# Side-chain swaps in a nanobody against a DinB-like protein

The target is a DinB-like domain-containing protein from Bacteroidota.

Target sequence: MKAQLLSTLENARQYTMNVAAAMPADNYAFKPDTATWSFNDLLHHIGYGITWCNENYILRKQADWNPPAVTKDAAATQAYLSECFNILQKSIEKTDTDENIIHGFYATLDHITHHRGQATTYLRCQGVTPPEYTY

Starting nanobody, numbered sequentially along the chain: QVQLQESGGGLVQPGGSLRLSCAASGSITSRHVVGWYRQAPGKQREPVAISAVGLPPIYAEPVKGRFTISRDNAQNKVYLQMNSLKPEDTAVYYCWLFNTPPFESSWGQGTQVTVSS

A model of the two together, with the target as the first chain:
Amino acid sequence: MKAQLLSTLENARQYTMNVAAAMPADNYAFKPDTATWSFNDLLHHIGYGITWCNENYILRKQADWNPPAVTKDAAATQAYLSECFNILQKSIEKTDTDENIIHGFYATLDHITHHRGQATTYLRCQGVTPPEYTY
Amino acid sequence: QVQLQESGGGLVQPGGSLRLSCAASGSITSRHVVGWYRQAPGKQREPVAISAVGLPPIYAEPVKGRFTISRDNAQNKVYLQMNSLKPEDTAVYYCWLFNTPPFESSWGQGTQVTVSS
């Protein structure tokens, strides 16, 4: 079961990082509407959501919602997002697959999928065709 | 909130088959992740089979190729077809449903499966 979860996570990472890389760095500040997140904020939120779900559901630490400061640099945001995926991967690798891992995994996958779908719309607003969805 | 009730457990000989059924009190939708867990005597409850729409079903290694999870959303039911049963499969089997959101698990009461000669 662990290998199947890790394979699904790697597919989610690859597609999410491809979406992030498809936006020109100069367009990371883009907002579809003044009341929305920028593309940069949206990616940061995806990354923090991964770490929050890992801490609260998998590690069962009662961590408050307290995201780190958002960087304005596209490369730094992509590096943060990639590291958030690494944190979850390590938790799955280190732990026997139990109900906490399963709960945290599917909660995290839902959150990634939801906001990544929004991110592909941001790409289209900037005239960028999103990468092919591989699931 | 959603209530789950398992059925189809019982005593079966090694190499036999059983089909577990799980009835939900509410609608099972494409947003729900569904599955089966089991708890053998003296062990922790462990995942057996998981189904999420749009993904291949996943199975615990000891049951892969012998067990099949399926779902009937129209009847609000989840099934576990268990073939080639072994004494090691003896456990209480729990139906599991996961809401996405609000990221809450619902558990059935469990059904006993005993594989013995």
């Amino acid at each position: 079961m662990k290998a199947q979860l890790l394979s699904t996570l790697e597919n989610a990472r690859q597609y999410t990082m491809n979406v992030a890389a498809a936006m020109p760095a100069d367009n990371y500040a883009f907002k579809p509407d003044t009341a929305t997140w920028s593309f940069n904020d949206l990616l940061h939120h995806i990354g923090y959501g991964i770490t929050w779900c890992n801490e609260n559901y998998i590690l069962r630490k009662q961590a408050d919602w307290n995201p780190p400061a958002v960087t304005k640099d596209a490369a730094a945001t992509q590096a943060y997002l990639s590291e958030c995926f690494n944190i979850l991967q390590k938790s799955i690798e280190k732990t026997d697959t139990d109900e906490n891992i399963i709960h945290g995994f599917y909660a995290t996958l839902d959150h990634i999928t939801h906001h990544r779908g929004q991110a592909t719309t941001y790409l289209r607003c900037q005239g960028v065709t999103p990468p092919e969805y591989t699931y | 909130q959603v209530q789950l009730q398992e059925s189809g457990g019982g005593l079966v000989q090694p190499g036999g088959s059983l089909r577990l059924s799980c009835a939900a009190s509410g609608s099972i939708t494409s947003r729900h992740v569904v599955g089966w867990y089991r708890q053998a005597p003296g062990k922790q409850r462990e995942p057996v089979a998981i189904s999420a729409v749009g993904l291949p079903p996943i199975y615990a290694e000891p049951v892969k190729g012998r067990f099949t999870i399926s779902r009937d959303n129209a009847q609000n039911k989840v099934y576990l077809q268990m073939n080639s049963l072994k004494p090691e499969d003896t456990a209480v089997y729990y139906c599991w449903l996961f809401n996405t959101p609000p990221f809450e698990s619902s558990w059935g009461q469990g059904t006993q499966v005993t594989v013995s000669s």

Every structure and change in binding described here is predicted, and none is measured.

## CDR2 and CDR3 against the target's helices

Round 1 swaps Ile58→Ala in the binder's CDR2, where isoleucine rests against target Met1, Gln4 and Leu5. Computationally, the variant binds more favorably than the starting design, and it becomes the parent for further swaps. Alanine keeps the Met1 and Gln4 contacts and gives up Leu5. The larger side chain may have crowded this spot, though the contacts alone do not explain the gain.

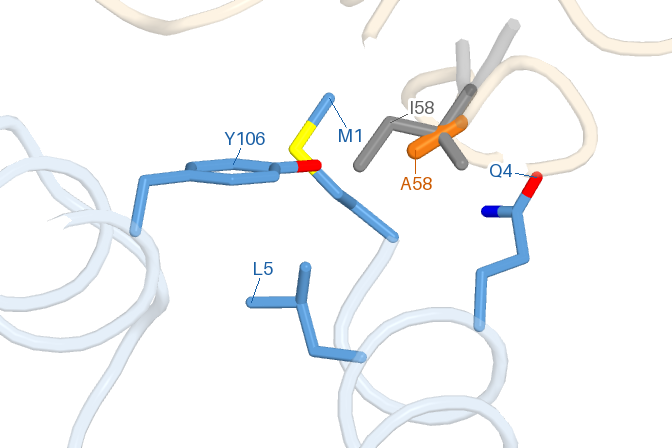
Ile58→Ala, with the old side chain gray, the new one orange, and target Met1, Gln4, Leu5 and Tyr106 blue. Dashes in these pictures mark polar contacts in a single prediction; the text goes by what most predictions agree on, which may be fewer bonds.

Round 2 tries Phe98→His in CDR3, where the phenyl ring lies against target His103, Tyr106 and Ala107. Predicted affinity falls sharply, so the parent stays. The variant cannot be placed reliably on the target. Histidine is probably too polar for this patch of helix.

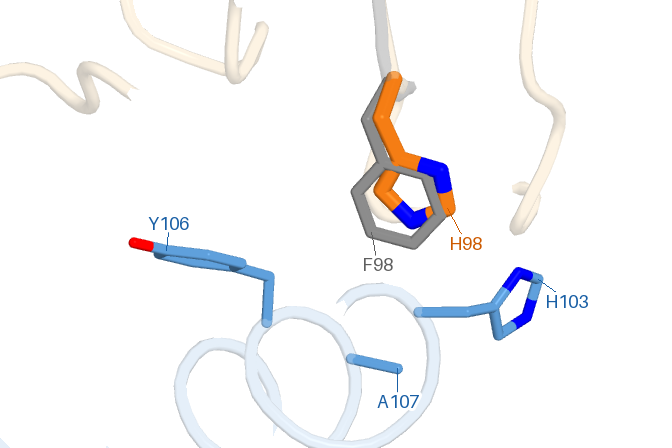
Phe98→His laid onto the parent's pose, with target His103, Tyr106 and Ala107.

Round 3 makes Thr100→Ser at a CDR3 residue touching target Asp110. In the model, this leaves the interaction about where it was, and threonine is kept. Serine still touches Asp110 and hydrogen-bonds to it, suggesting that threonine's methyl group adds little.

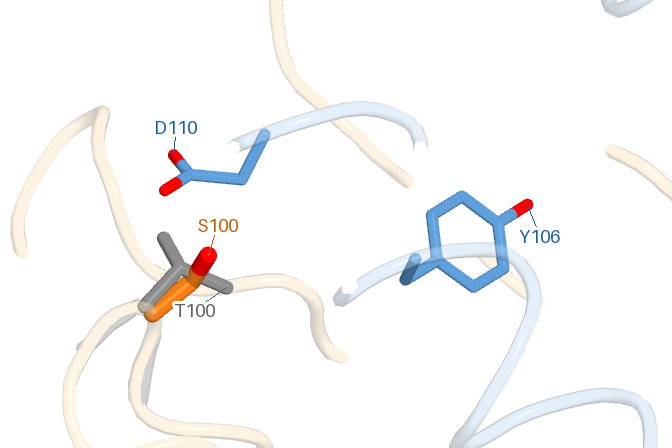
Thr100→Ser beside target Tyr106 and Asp110.

Round 4 pairs Leu55→Val in CDR2 with Ser105→Asn in CDR3. The leucine touches target Thr8, while the serine only grazes target His103. The computed verdict is beneficial, and both swaps enter the parent.

Valine reaches target Leu109 as well as Thr8, and asparagine remains marginal. Binder Gly54 gains a backbone hydrogen bond to target Tyr133, and binder Pro56 meets target Tyr135. In exchange, binder Ala58 loses target Gln4, and binder Phe103 loses its backbone bond to target His103 and its contact with Asp110. A shorter side chain may let CDR2 settle better, but this round cannot separate the two swaps.

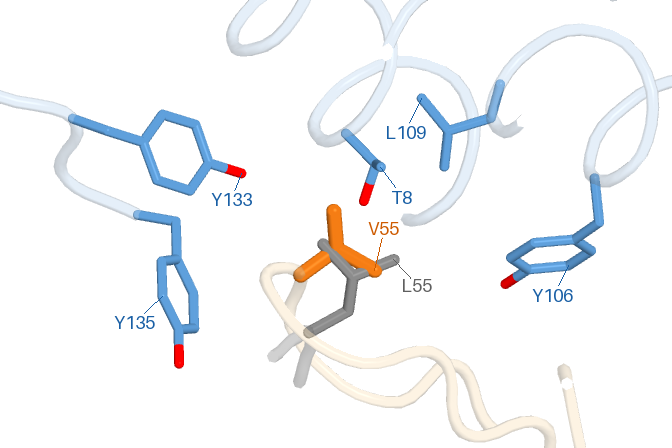
Leu55→Val among target Thr8, Leu109, Tyr133 and Tyr135.

## Around the target's chain ends and Asp110

Round 5 tests Tyr59→Thr in CDR2, where the backbone hydrogen-bonds to target Gln4. Calculations indicate that the swap disfavors complex formation, and it is dropped. The backbone bond survives, so the contacts do not account for the loss.

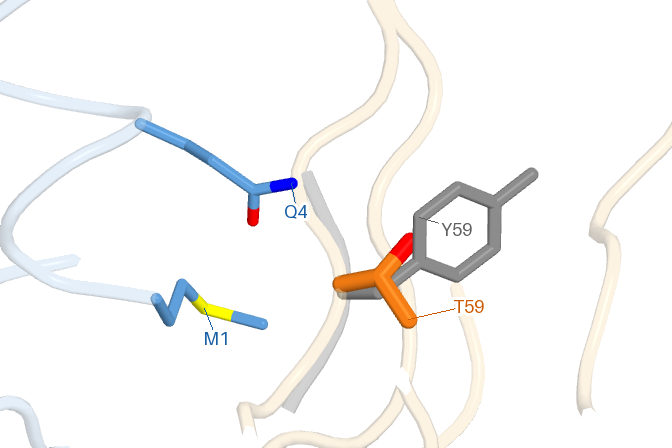
Tyr59→Thr near target Met1 and Gln4.

Round 6 combines Pro57→Ala and Tyr59→Lys in CDR2. The proline just brushes target Gln4, the partner of the tyrosine's backbone. The modelled variant binds less favorably than the parent, and neither swap is kept. Both positions meet Gln4 as before, and binder Phe103 picks up target Tyr57. Losing proline's rigidity or tyrosine's ring could be responsible.

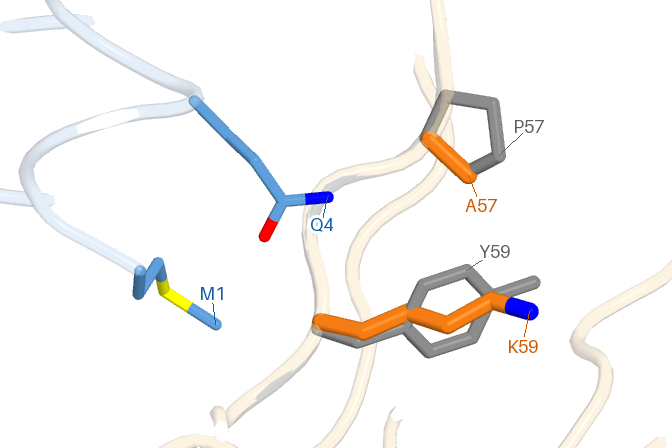
Pro57→Ala and Tyr59→Lys near target Met1 and Gln4.

Round 7 brings Thr100→Ile and Asn105→Asp to CDR3. In this parent, the threonine touches and hydrogen-bonds to target Asp110, and the asparagine skims target His103. Expected affinity decreases steeply, and the parent stands. No dependable binding arrangement emerges. Removing a hydroxyl beside Asp110 and adding negative charge near a helix bearing acidic residues are both plausible causes.

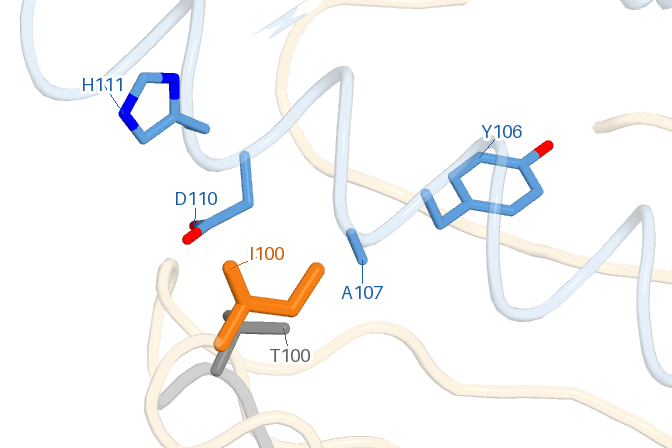
Thr100→Ile laid onto the parent's pose, with target Tyr106, Ala107, Asp110 and His111.

Round 8 makes Gly54→Ile in CDR2, where glycine's backbone bonds to target Tyr133. The swap is predicted to weaken the interaction and is set aside. Isoleucine makes only glancing contact with target Thr113, Tyr133 and Tyr135. The backbone bond goes, as do binder Pro56's contact with Tyr135 and binder Thr100's hydrogen bond to target Asp110. Some packing is gained elsewhere, but the added bulk seems to unseat the loop.

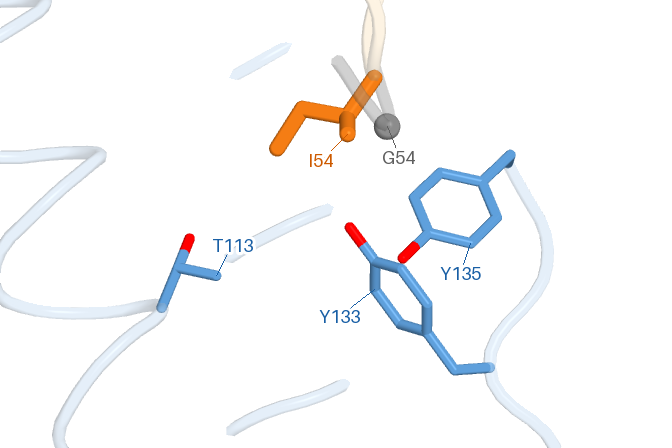
Gly54→Ile beside target Thr113, Tyr133 and Tyr135.

Round 9 tries Tyr59→Gln, again at the binder residue whose backbone bonds to target Gln4. The computed verdict is detrimental, so tyrosine stays. The bond persists here too, which hints that the ring has a separate role, perhaps supporting the binder's own structure.

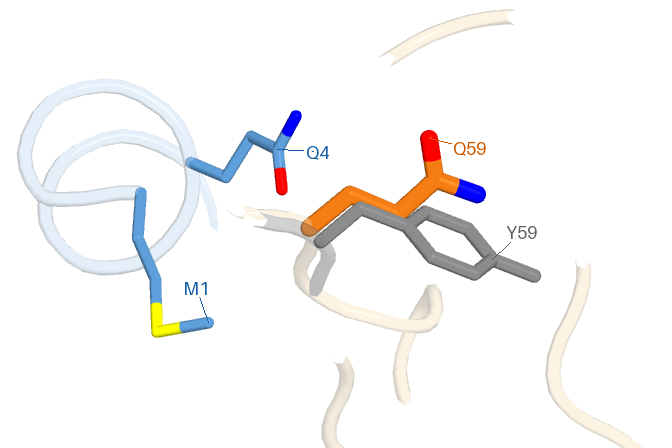
Tyr59→Gln near target Met1 and Gln4.

Round 10 swaps Phe103→Tyr in CDR3, where the ring sits on target Ala107. Calculations indicate that this favors complex formation, and the variant becomes the parent. Tyrosine keeps Ala107, adds contact with target Tyr57 and Asp110, and hydrogen-bonds to Asp110. A ring with a polar tip appears to suit a site that combines nonpolar surface with a carboxylate.

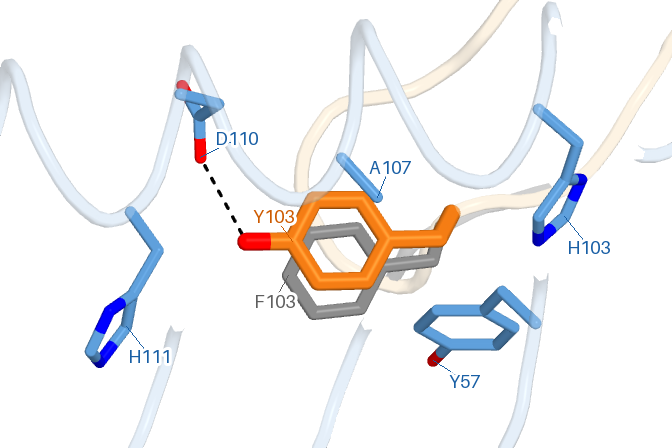
Phe103→Tyr among target Tyr57, Ala107 and Asp110.

Round 11 puts Tyr59→Asn at the binder's backbone link to target Gln4. Computationally, the variant binds far less favorably than the parent and is discarded. The link holds, and backbone bonds appear from Asn59 to target Met1 and from binder Tyr103 to target His103. However, binder Val55 loses target Leu109, and binder Pro56 loses target Tyr135. The extra hydrogen bonds apparently cannot make up for the missing ring and looser CDR2 packing.

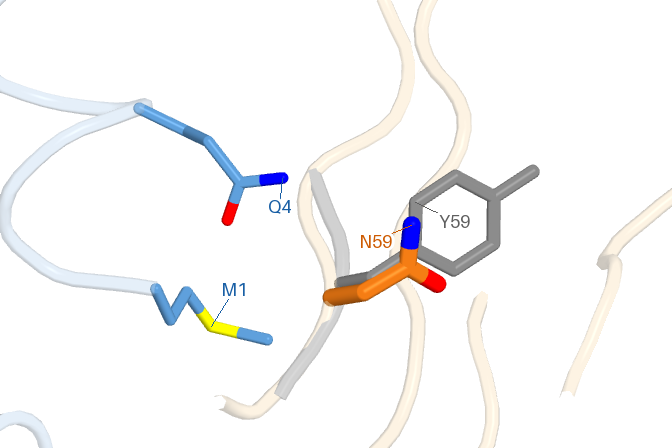
Tyr59→Asn near target Met1 and Gln4.

## The CDR1 and CDR2 side

Round 12 joins Arg31→His in CDR1 with Tyr59→Leu in CDR2. The arginine forms a salt bridge with target Asp110, and the tyrosine's backbone bonds to target Gln4. Predicted affinity drops greatly, and the parent is unchanged. The binder adopts a different pose, with His31 against target Thr36 and Trp37 and Leu59 scarcely reaching target Gln62. Losing the salt bridge may matter, but Tyr59 replacements also do poorly alone.

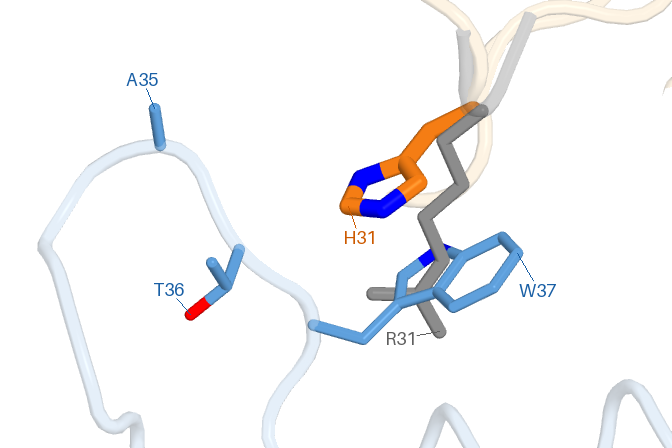
Arg31→His with the parent laid onto the variant's pose, beside target Ala35, Thr36 and Trp37.

Round 13 makes Val55→Leu, restoring the starting residue where valine touches target Thr8 and Leu109. In the model, this weakens the interaction severely, so valine remains. The binder docks differently, with leucine against target Trp52, Cys53 and His111. This suggests that valine's compactness matters to the present fit and contributed in round 4.

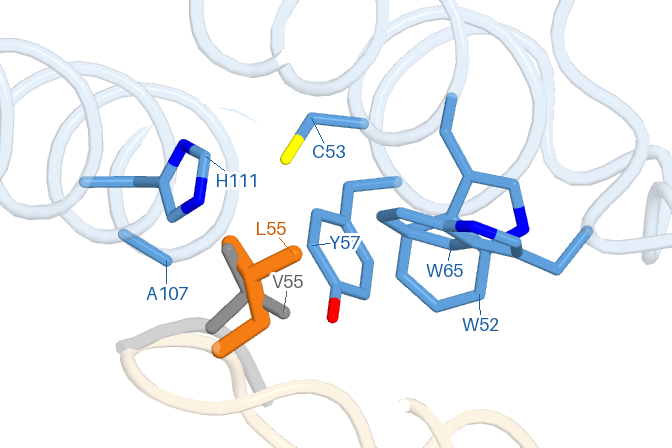
Val55→Leu with the parent laid onto the variant's pose, beside target Trp52, Cys53 and His111.

Round 14 tests Val55→Ile at the same contact with target Thr8 and Leu109. The computed verdict is detrimental, and the swap is dropped. Isoleucine keeps only Thr8, while binder Ala52 loses target Tyr106 and binder Gly54 loses its bond to target Tyr133. Isoleucine branches as valine does, so its extra carbon is the likely problem.

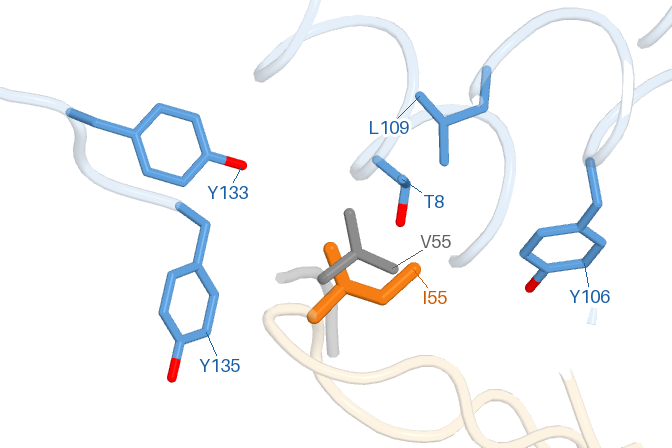
Val55→Ile among target Thr8, Tyr106, Leu109 and Tyr133.

## The Asp110 patch and the CDR2 edge

Round 15 makes Tyr103→Asp, replacing the binder ring that touches target Tyr57, Ala107 and Asp110 and hydrogen-bonds to the last. Calculations indicate that this strongly disfavors the complex, and tyrosine is retained. The variant's placement is too uncertain to read contacts from. Aspartate removes the ring and would probably be repelled by Asp110.

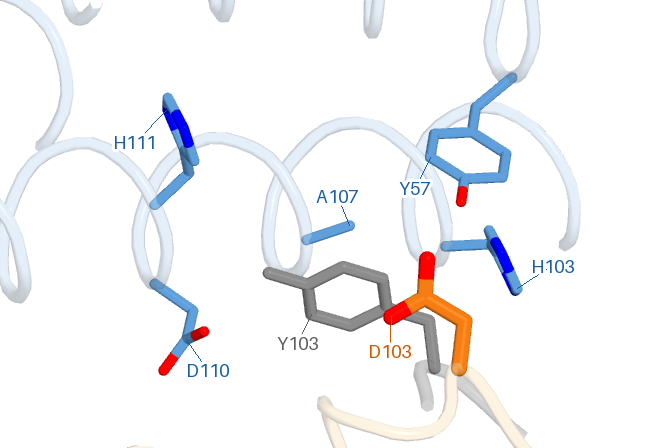
Tyr103→Asp laid onto the parent's pose, with target Tyr57, Ala107 and Asp110.

Round 16 combines Ala58→Phe and Thr100→Ile, at binder residues touching target Met1 and Asp110 respectively. The modelled variant binds much less favorably than the parent, and neither swap is kept. No trustworthy pose is found. Bulk at position 58 runs against the lesson of round 1, and Ile100 also featured in round 7, so either could be at fault.

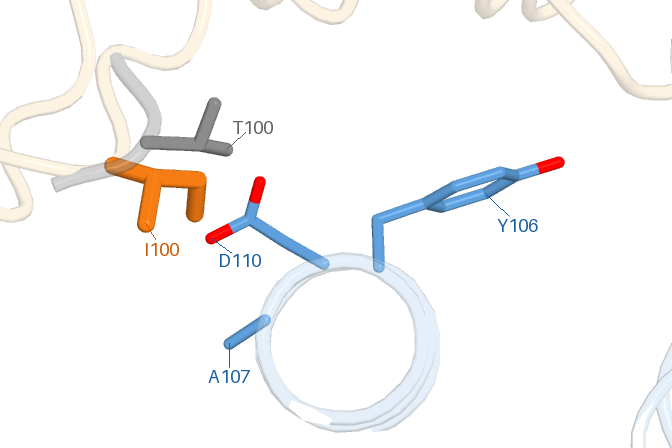
Thr100→Ile laid onto the parent's pose, with target Tyr106, Ala107 and Asp110.

Round 17 tries Tyr103→Gly, removing the binder side chain that meets target Tyr57, Ala107 and Asp110. Expected affinity decreases sharply, and the parent stays. Glycine merely grazes target His103, although binder Tyr59 gains a backbone bond with target Met1. No charge is introduced here, so losing the tyrosine seems costly in itself.

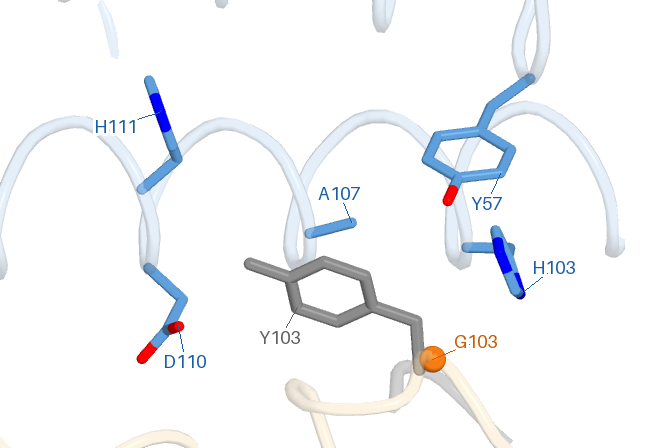
Tyr103→Gly among target Tyr57, His103, Ala107 and Asp110.

Round 18 swaps Gly54→Met at the binder's backbone bond to target Tyr133. This is predicted to weaken the interaction greatly, and glycine is kept. Methionine lies against target Tyr133 and Tyr135, and binder Ala58 and Tyr59 gain contacts at the target's N-terminus, but the Tyr133 bond disappears. As with isoleucine, a side chain probably prevents the close approach or backbone shape that glycine allows.

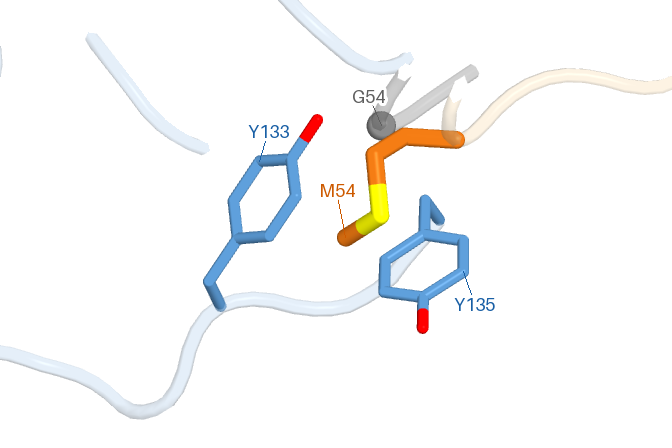
Gly54→Met beside target Tyr133 and Tyr135.

## The whole interface

The best design is the round 10 variant, carrying Leu55→Val, Ile58→Ala, Phe103→Tyr and Ser105→Asn. It is predicted to bind far better than the starting nanobody, and its interface is modelled with confidence.

Final sequence: QVQLQESGGGLVQPGGSLRLSCAASGSITSRHVVGWYRQAPGKQREPVAISAVGVPPAYAEPVKGRFTISRDNAQNKVYLQMNSLKPEDTAVYYCWLFNTPPYENSWGQGTQVTVSS

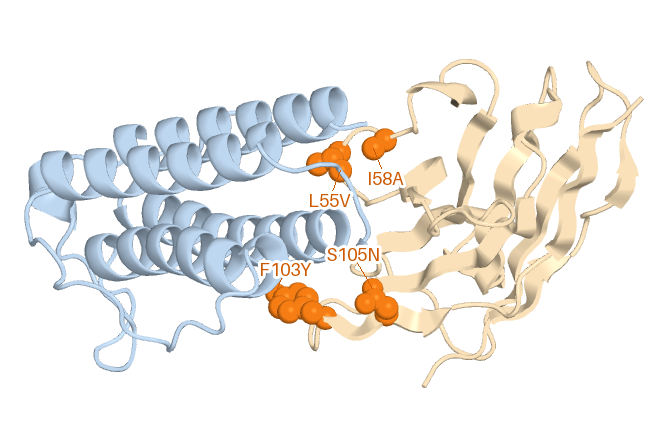
The final complex, with the target pale blue, the binder pale orange and side chains that differ from the start as orange spheres.

Along the target helix from His103 to Asp110, the predictions favor aromatic binder residues: phenylalanine at 98 and tyrosine at 103. They also favor polar partners for target Asp110, which meets binder Tyr103, Arg31 and a small hydroxyl-bearing residue at 100. Binder Asn105 hydrogen-bonds to target His103 in the final model, though its own contribution is unresolved.

In CDR2, the predictions favor small residues, with glycine at 54, valine at 55 and alanine at 58. Tyrosine at 59 outperforms every replacement tried, even though it meets the target through its backbone.

Other binder contacts are present but untested. Val33, Pro47, Ile50, Ala52 and Trp96 together cover target Met1, Ile102 and Tyr106, while Tyr37, Trp107 and a salt bridge from Arg45 engage target Glu99.

The predictions argue against enlarging binder positions 54 and 55, putting histidine at 98, or removing the ring at 59 or 103, even when a swap brings new contacts elsewhere.